The target was a bacterial AsnC/Lrp transcription regulator ligand binding domain-containing protein.

Target sequence: MATRAYILIEAAVGKAKPVAEGVANMTFPNARVVSVDAVTGPYDAIALLEGDDLDRVGTAITDGIQQVDGVQRTTTCLVVKLG

Starting antibody Fv, with each chain numbered sequentially: VH: EVQLVESGGGLVQPGGSLRLSCAASGFLFKSVGMNWVRQAPGKGLEWVGEIRSKLMDYTTHYAESVKGRFTISRDDSKNSLYLQMNSLKTEDTAVYYCARLRINVANDGGKKPEDPPWGQGTTVTVSS VL: DIVMTQTPLSLSVTPGQPASISCKSSQSLLNSRGYNKLNWVLQKPGQSPQRLIYEASYRFSGVPDRFSGSGSGTDFTLKISRVEAEDVGVYYCMQDLELPTFGQGTKLEIK

In silico complex, binder last:
Amino acid sequence: MATRAYILIEAAVGKAKPVAEGVANMTFPNARVVSVDAVTGPYDAIALLEGDDLDRVGTAITDGIQQVDGVQRTTTCLVVKLG
Amino acid sequence: EVQLVESGGGLVQPGGSLRLSCAASGFLFKSVGMNWVRQAPGKGLEWVGEIRSKLMDYTTHYAESVKGRFTISRDDSKNSLYLQMNSLKTEDTAVYYCARLRINVANDGGKKPEDPPWGQGTTVTVSS
Amino acid sequence: DIVMTQTPLSLSVTPGQPASISCKSSQSLLNSRGYNKLNWVLQKPGQSPQRLIYEASYRFSGVPDRFSGSGSGTDFTLKISRVEAEDVGVYYCMQDLELPTFGQGTKLEIK
Repeated sequence: MATRAYILIEAAVGKAKPVAEGVANMTFPNARVVSVDAVTGPYDAIALLEGDDLDRVGTAITDGIQQVDGVQRTTTCLVVKLG
Repeated sequence: EVQLVESGGGLVQPGGSLRLSCAASGFLFKSVGMNWVRQAPGKGLEWVGEIRSKLMDYTTHYAESVKGRFTISRDDSKNSLYLQMNSLKTEDTAVYYCARLRINVANDGGKKPEDPPWGQGTTVTVSS
Repeated sequence: DIVMTQTPLSLSVTPGQPASISCKSSQSLLNSRGYNKLNWVLQKPGQSPQRLIYEASYRFSGVPDRFSGSGSGTDFTLKISRVEAEDVGVYYCMQDLELPTFGQGTKLEIK
């Protein structure tokens, strides 16, 4: 897998746990959910995605995570190699 | 391709009952909340109610005008949404649409979201 | 319920001229994260509704850039910079902060 991204998830009030579980159980043909954690702070969950390229990760976000009932907004942080 | 197809409309007497169906395809139906919206002849759009996904415990909410008379349900194995309408009144005469109304947005500024199409609607007429 | 009030309820515009529609809500549509939960919906004659604008000012894919939304809190505006024949229909504002509610609609016609 060539591309990894952290997805910062804002969830409906009180729904971080069911949202994190729903995202964790998602499957995609050319990307996967590596982990999902419910967190404190300005976001409610953080998911790590891994896919073959940026397009495959982007599709998992737009057609997958963003469509989950209880997810209100996502922010994508691509993993980069700085050397 | 995303499609929503409503069915089950018809002519019914006041006090009667009718069950509407909405067949969904082309998206992850089980993961999203669904809505019914209606439009009386010559009038504006009126939200009827919603049913949330399994992740949100299939919670339902209704407009005050239909609360206690209408029940929304879904069958995720059949990608189908239902509206059971009881104690119908002439005021319930309308075209009924199923729709996905809630939308989630990414902050990363990439692709603009597509608005999922609504169905073409099914007509309910309540008259003597 | 959040009441949505549109003005005007009817608008007749010469092709190529601008149009403006106002929507006011009975309470603020800002959510806890500062996003305005206001949508603009168009229903063309004989068609099902389609959404044009979400979060007050962002266009859905395929919506021409002559459509723009603005406003915050309780006061919102949809503007069409140059009206075309295909823009005829009824425009609704809709809030999705809470249980959805629609404005009364604004019918746009061509003179």

All structures and binding changes here were computed, not measured.

The first candidate combined heavy R100F + light Y35R. Heavy R100 had hydrogen-bonded to target Q67, and light Y35 had rested against target R73. Predicted binding roughly paralleled that of the starting design, which remained the working design. The antibody adopted a different pose, with heavy F100 against target N25 and light R35 against target Q67, so the tie said little about the original contacts.

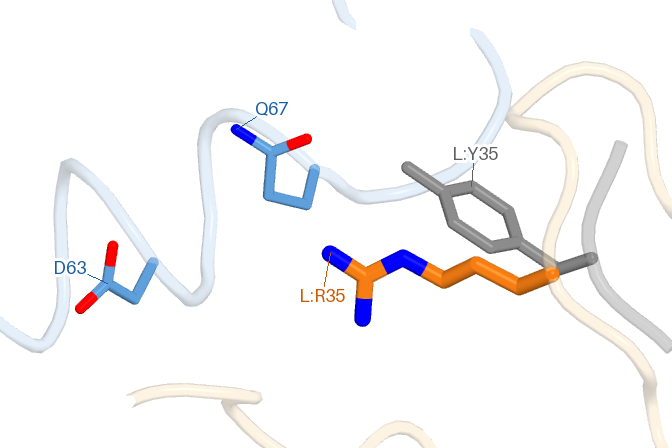
Light Y35R near target D63 and Q67, with the old binder laid onto the new pose (old side chain gray, new orange, target residues blue). These views use one predicted model apiece and draw its polar contacts as dashes; some don't hold up in repeat predictions, and the text doesn't count them.

Heavy V105W + A106Y enlarged two neighbors in CDR-H3. The valine had lain against target R73 and paired backbones with T74, while the alanine had only grazed the target. Modelled binding dropped. No reliable pose emerged, perhaps because two aromatic rings crowded a loop running close to the target's strand.

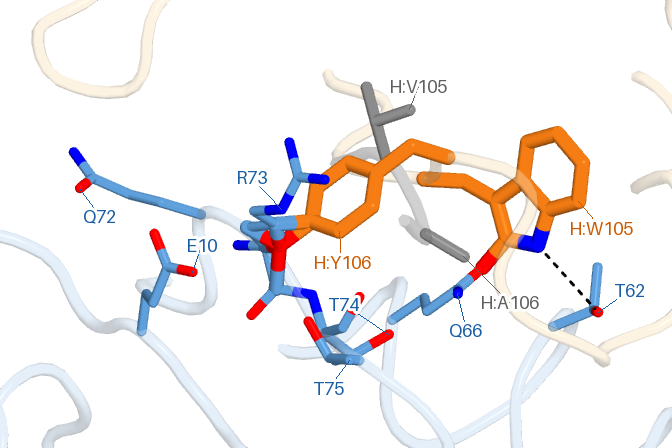
Heavy V105W + A106Y near target Q66, Q72, R73 and T74.

Heavy L28M replaced a CDR-H1 leucine that had brushed target M26 and D63. It rendered the antibody about equally potent in the prediction and was not kept. The methionine settled against target M26, while heavy R52 lost its packing against target D69, possibly an even trade.

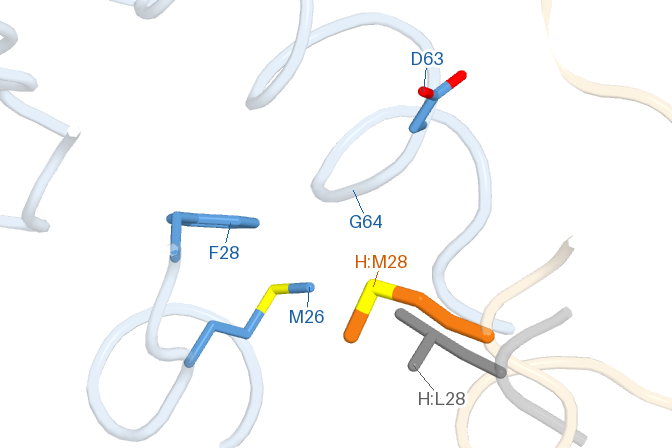
Heavy L28M near target M26, F28, D63 and G64.

Heavy M56Y changed a CDR-H2 methionine that had contacted target K15, D69 and G70. Affinity was estimated to be lower than the working design's. The complex could not be placed with confidence, so no contacts explained the loss.

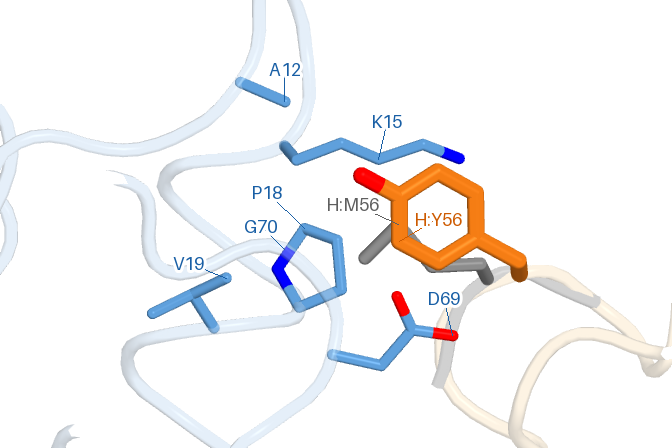
Heavy M56Y near target K15, P18, D69 and G70.

Heavy R52N + N107L altered two loops. The CDR-H2 arginine had formed a salt bridge with target D69, and the CDR-H3 asparagine had hydrogen-bonded to target R73, T75 and the T74 backbone. In predicted binding, this candidate fell far short of the working design. It gave no dependable pose. Removing both a charge pair and side-chain hydrogen bonds probably hurt, but their shares could not be separated.

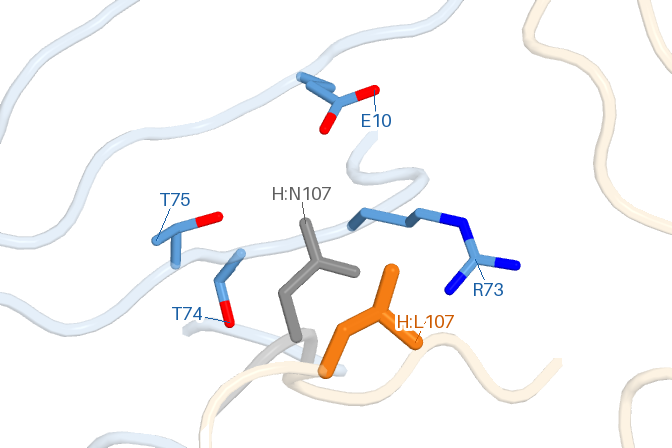
Heavy N107L near target E10, R73, T74 and T75.

Light S32H replaced a CDR-L1 serine that had no consistent contact with the target. Computed binding rose, and the replacement entered the working design. The histidine reached target V13, heavy L55 met target P18, and heavy V105 gained backbone hydrogen bonds to target Q66 and Q72. The ring probably covered a hydrophobic spot beyond serine's reach.

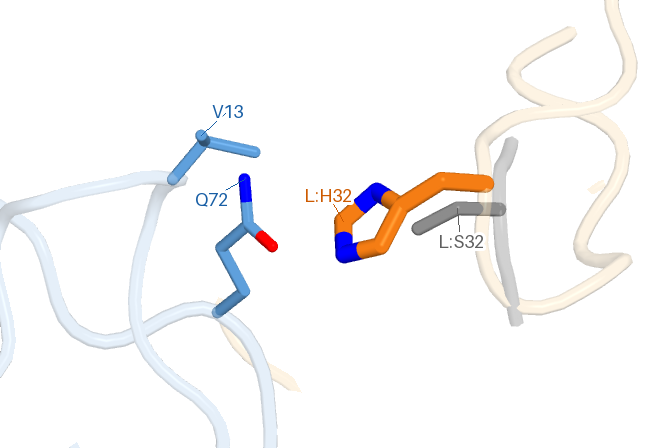
Light S32H near target V13 and Q72.

Heavy S31Y changed a CDR-H1 serine that had paired backbones with target D69. The model judged the antibody more potent at binding, so this candidate became the working design. The tyrosine kept that hydrogen bond and leaned on target M26 and V68, although heavy L55 left target P18. Adding nonpolar contact without sacrificing the backbone bond likely explained the gain.

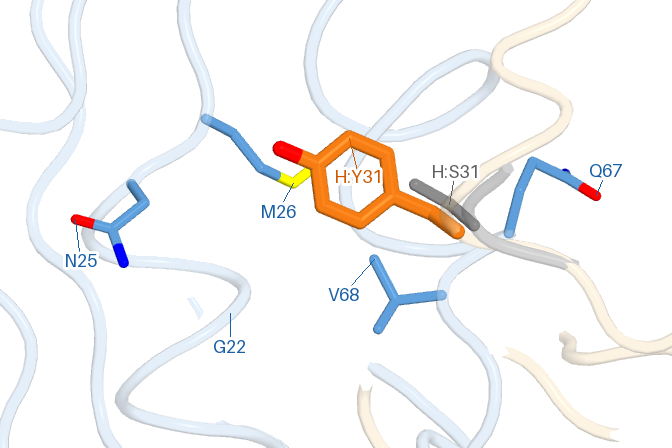
Heavy S31Y near target G22, M26 and V68.

Heavy M56Y was then tried in this background, where the methionine had touched target K15 and D69. Estimated affinity was below the working design's. The tyrosine kept both contacts, reached target P18 and bonded to the D69 backbone, but heavy S53 lost a hydrogen bond to target D69. The rigid ring may have disturbed a bond worth more than those additions.

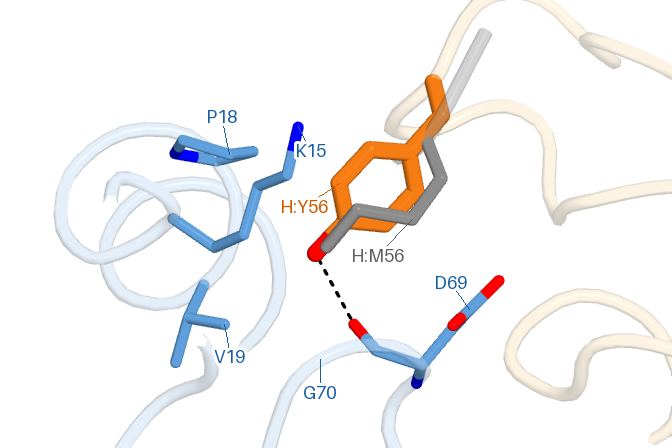
Heavy M56Y near target K15, P18, V19 and D69.

Heavy L28S shortened the leucine that had skimmed target M26, F28, D63 and G64. The candidate underperformed the working design in modelled binding. The serine only grazed target M26. Despite new packing elsewhere, heavy V32 and R100 lost contacts with target Q67, and heavy N104 lost its bond to target V68. The leucine may have supported the loops indirectly, a job that the similarly sized methionine could also do.

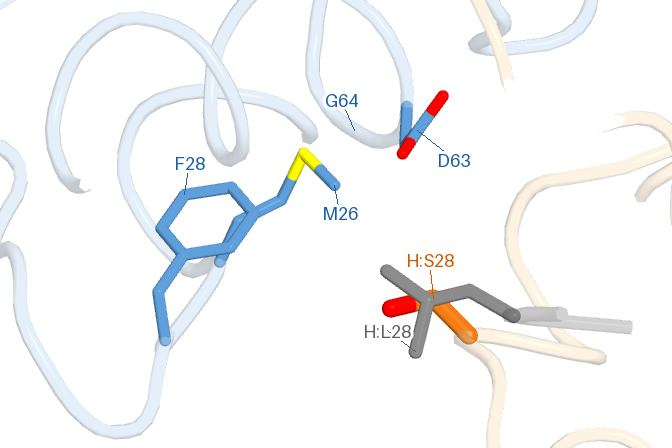
Heavy L28S near target M26, F28, D63 and G64.

Heavy S53D replaced a CDR-H2 serine that had held target D69 through both backbone and side-chain hydrogen bonds. Predicted binding fell. The backbone bond survived, but the hydroxyl's bond gave way to two neighboring negative charges. That exchange apparently outweighed gains elsewhere, including a salt bridge from heavy D57 to target K15.

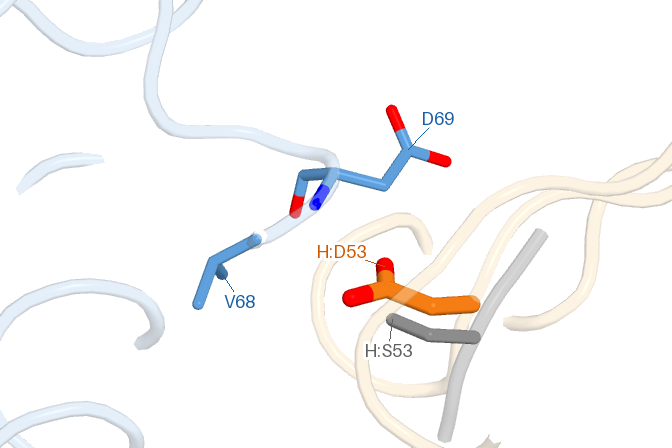
Heavy S53D near target V68 and D69.

Heavy R52Y exchanged the arginine that had paired with target D69. It left the antibody less potent at binding in the calculation. The tyrosine still lay against target D69, and heavy G33 gained a backbone bond to it, but the salt bridge and heavy S53's packing were gone. This suggested that the arginine's charge mattered beyond its bulk.

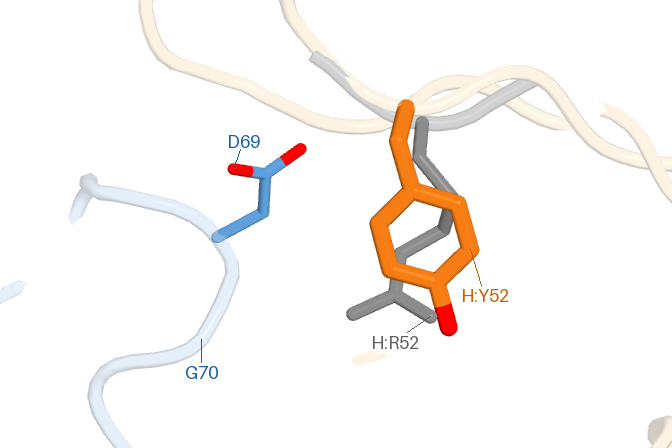
Heavy R52Y near target D69 and G70.

Heavy Y31K + light H32S replaced the tyrosine lying on target M26 and V68 and the histidine lying on target V13. Affinity was estimated to be far lower than the working design's. The lysine kept the backbone pairing with target D69 and bonded to the G22 backbone, but both rings' packing vanished, as did a bond from light Y35 to target E10. The result fitted the earlier gains at both positions without isolating the lysine's effect.

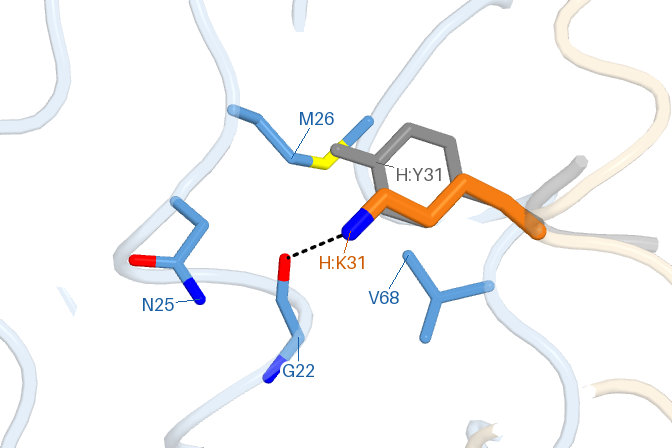
Heavy Y31K near target G22, N25, M26 and V68.

Heavy S53R + M56W changed the serine bonded to target D69 and the methionine touching target K15 and D69. Computed binding trailed the working design's by a wide margin. No trustworthy pose was found. Crowding of CDR-H2 against the target was a plausible cause, though neither replacement could be blamed alone.

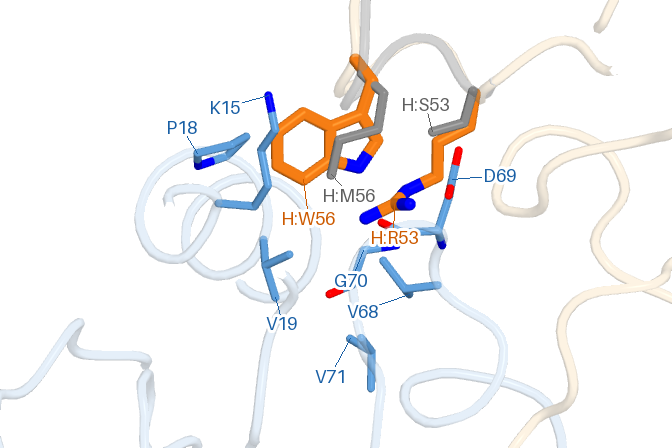
Heavy S53R + M56W laid onto the earlier design's pose, near target K15, P18, V68 and D69.

Heavy G33E + I103A replaced a CDR-H1 glycine in faint contact with target D69 and a CDR-H3 isoleucine in faint contact with target Q72. Predicted binding rose, and both were carried into the working design. The glutamate sat near the like-charged target D69, and the alanine made no lasting contact. Heavy Y31, heavy A106 and light R33 gained contacts with target G22, Q66 and A11, respectively, while heavy N104 lost some with target Q66 and V68. These mixed shifts did not clearly explain the gain or credit either replacement.

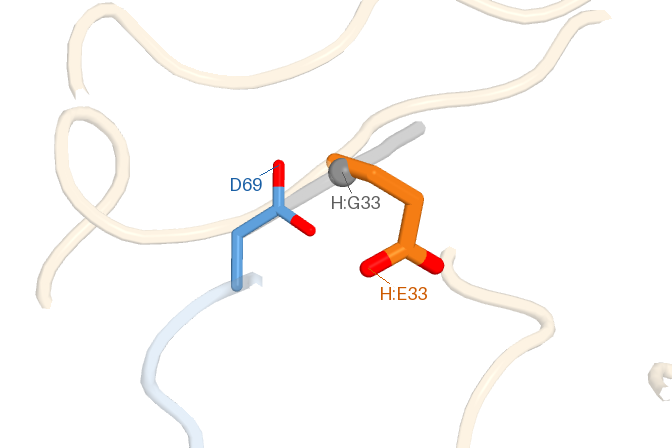
Heavy G33E near target D69.

Heavy A106Y + light R33Y changed the alanine resting on target Q66 and a CDR-L1 arginine that had formed salt bridges with target E10 and D44 and hydrogen bonds with A11, P42 and Q72. The pair was predicted to make the antibody less potent. Light Y33 still touched target E10 and bonded to D44, but lacked the salt bridges. Heavy Y106 hardly met the target, and heavy N107 lost its backbone pairing with target T74. Lost charge and a displaced CDR-H3 could both have contributed.

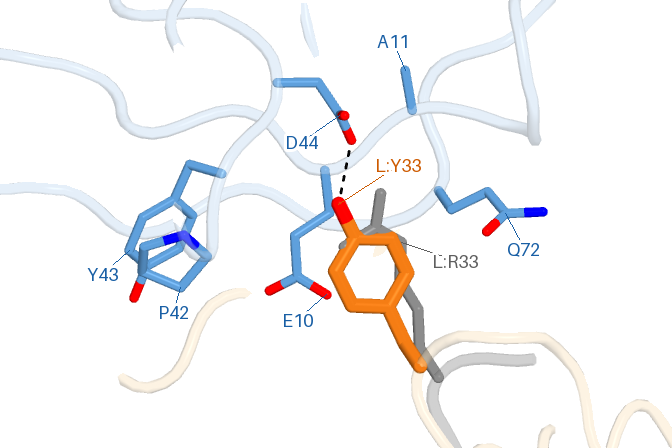
Light R33Y near target E10, A11, P42, D44 and Q72.

The best design carried heavy S31Y + G33E + I103A and light S32H. Its interface was confidently modelled, and its predicted binding was far better than the starting design's.

Final sequence: VH: EVQLVESGGGLVQPGGSLRLSCAASGFLFKYVEMNWVRQAPGKGLEWVGEIRSKLMDYTTHYAESVKGRFTISRDDSKNSLYLQMNSLKTEDTAVYYCARLRANVANDGGKKPEDPPWGQGTTVTVSS VL: DIVMTQTPLSLSVTPGQPASISCKSSQSLLNHRGYNKLNWVLQKPGQSPQRLIYEASYRFSGVPDRFSGSGSGTDFTLKISRVEAEDVGVYYCMQDLELPTFGQGTKLEIK

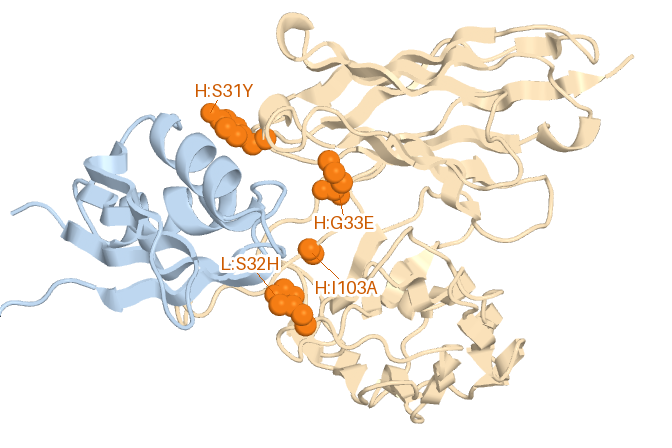
The final complex, with the target pale blue, the binder pale orange and side chains that differ from the start as orange spheres.

Overall, the predictions favored complementary partners for the target's acidic residues: positive heavy R52 and a small hydrogen-bond donor at heavy 53 for target D69, and probably light R33 for target E10 and D44. They also favored rings at heavy 31 and light 32, covering target M26 and V13. Heavy V105 and N107 paired backbones with the target strand around T74, while heavy 56 did better with flexible methionine than tyrosine, and heavy 28 with leucine or methionine than serine.

The predictions disfavored removing the salt bridges, placing an acid at heavy 53, or putting aromatic bulk at heavy 56. Rings at heavy 105 and 106 also looked risky, and heavy E33 and A103 looked helpful together, but both lessons rested only on combined replacements.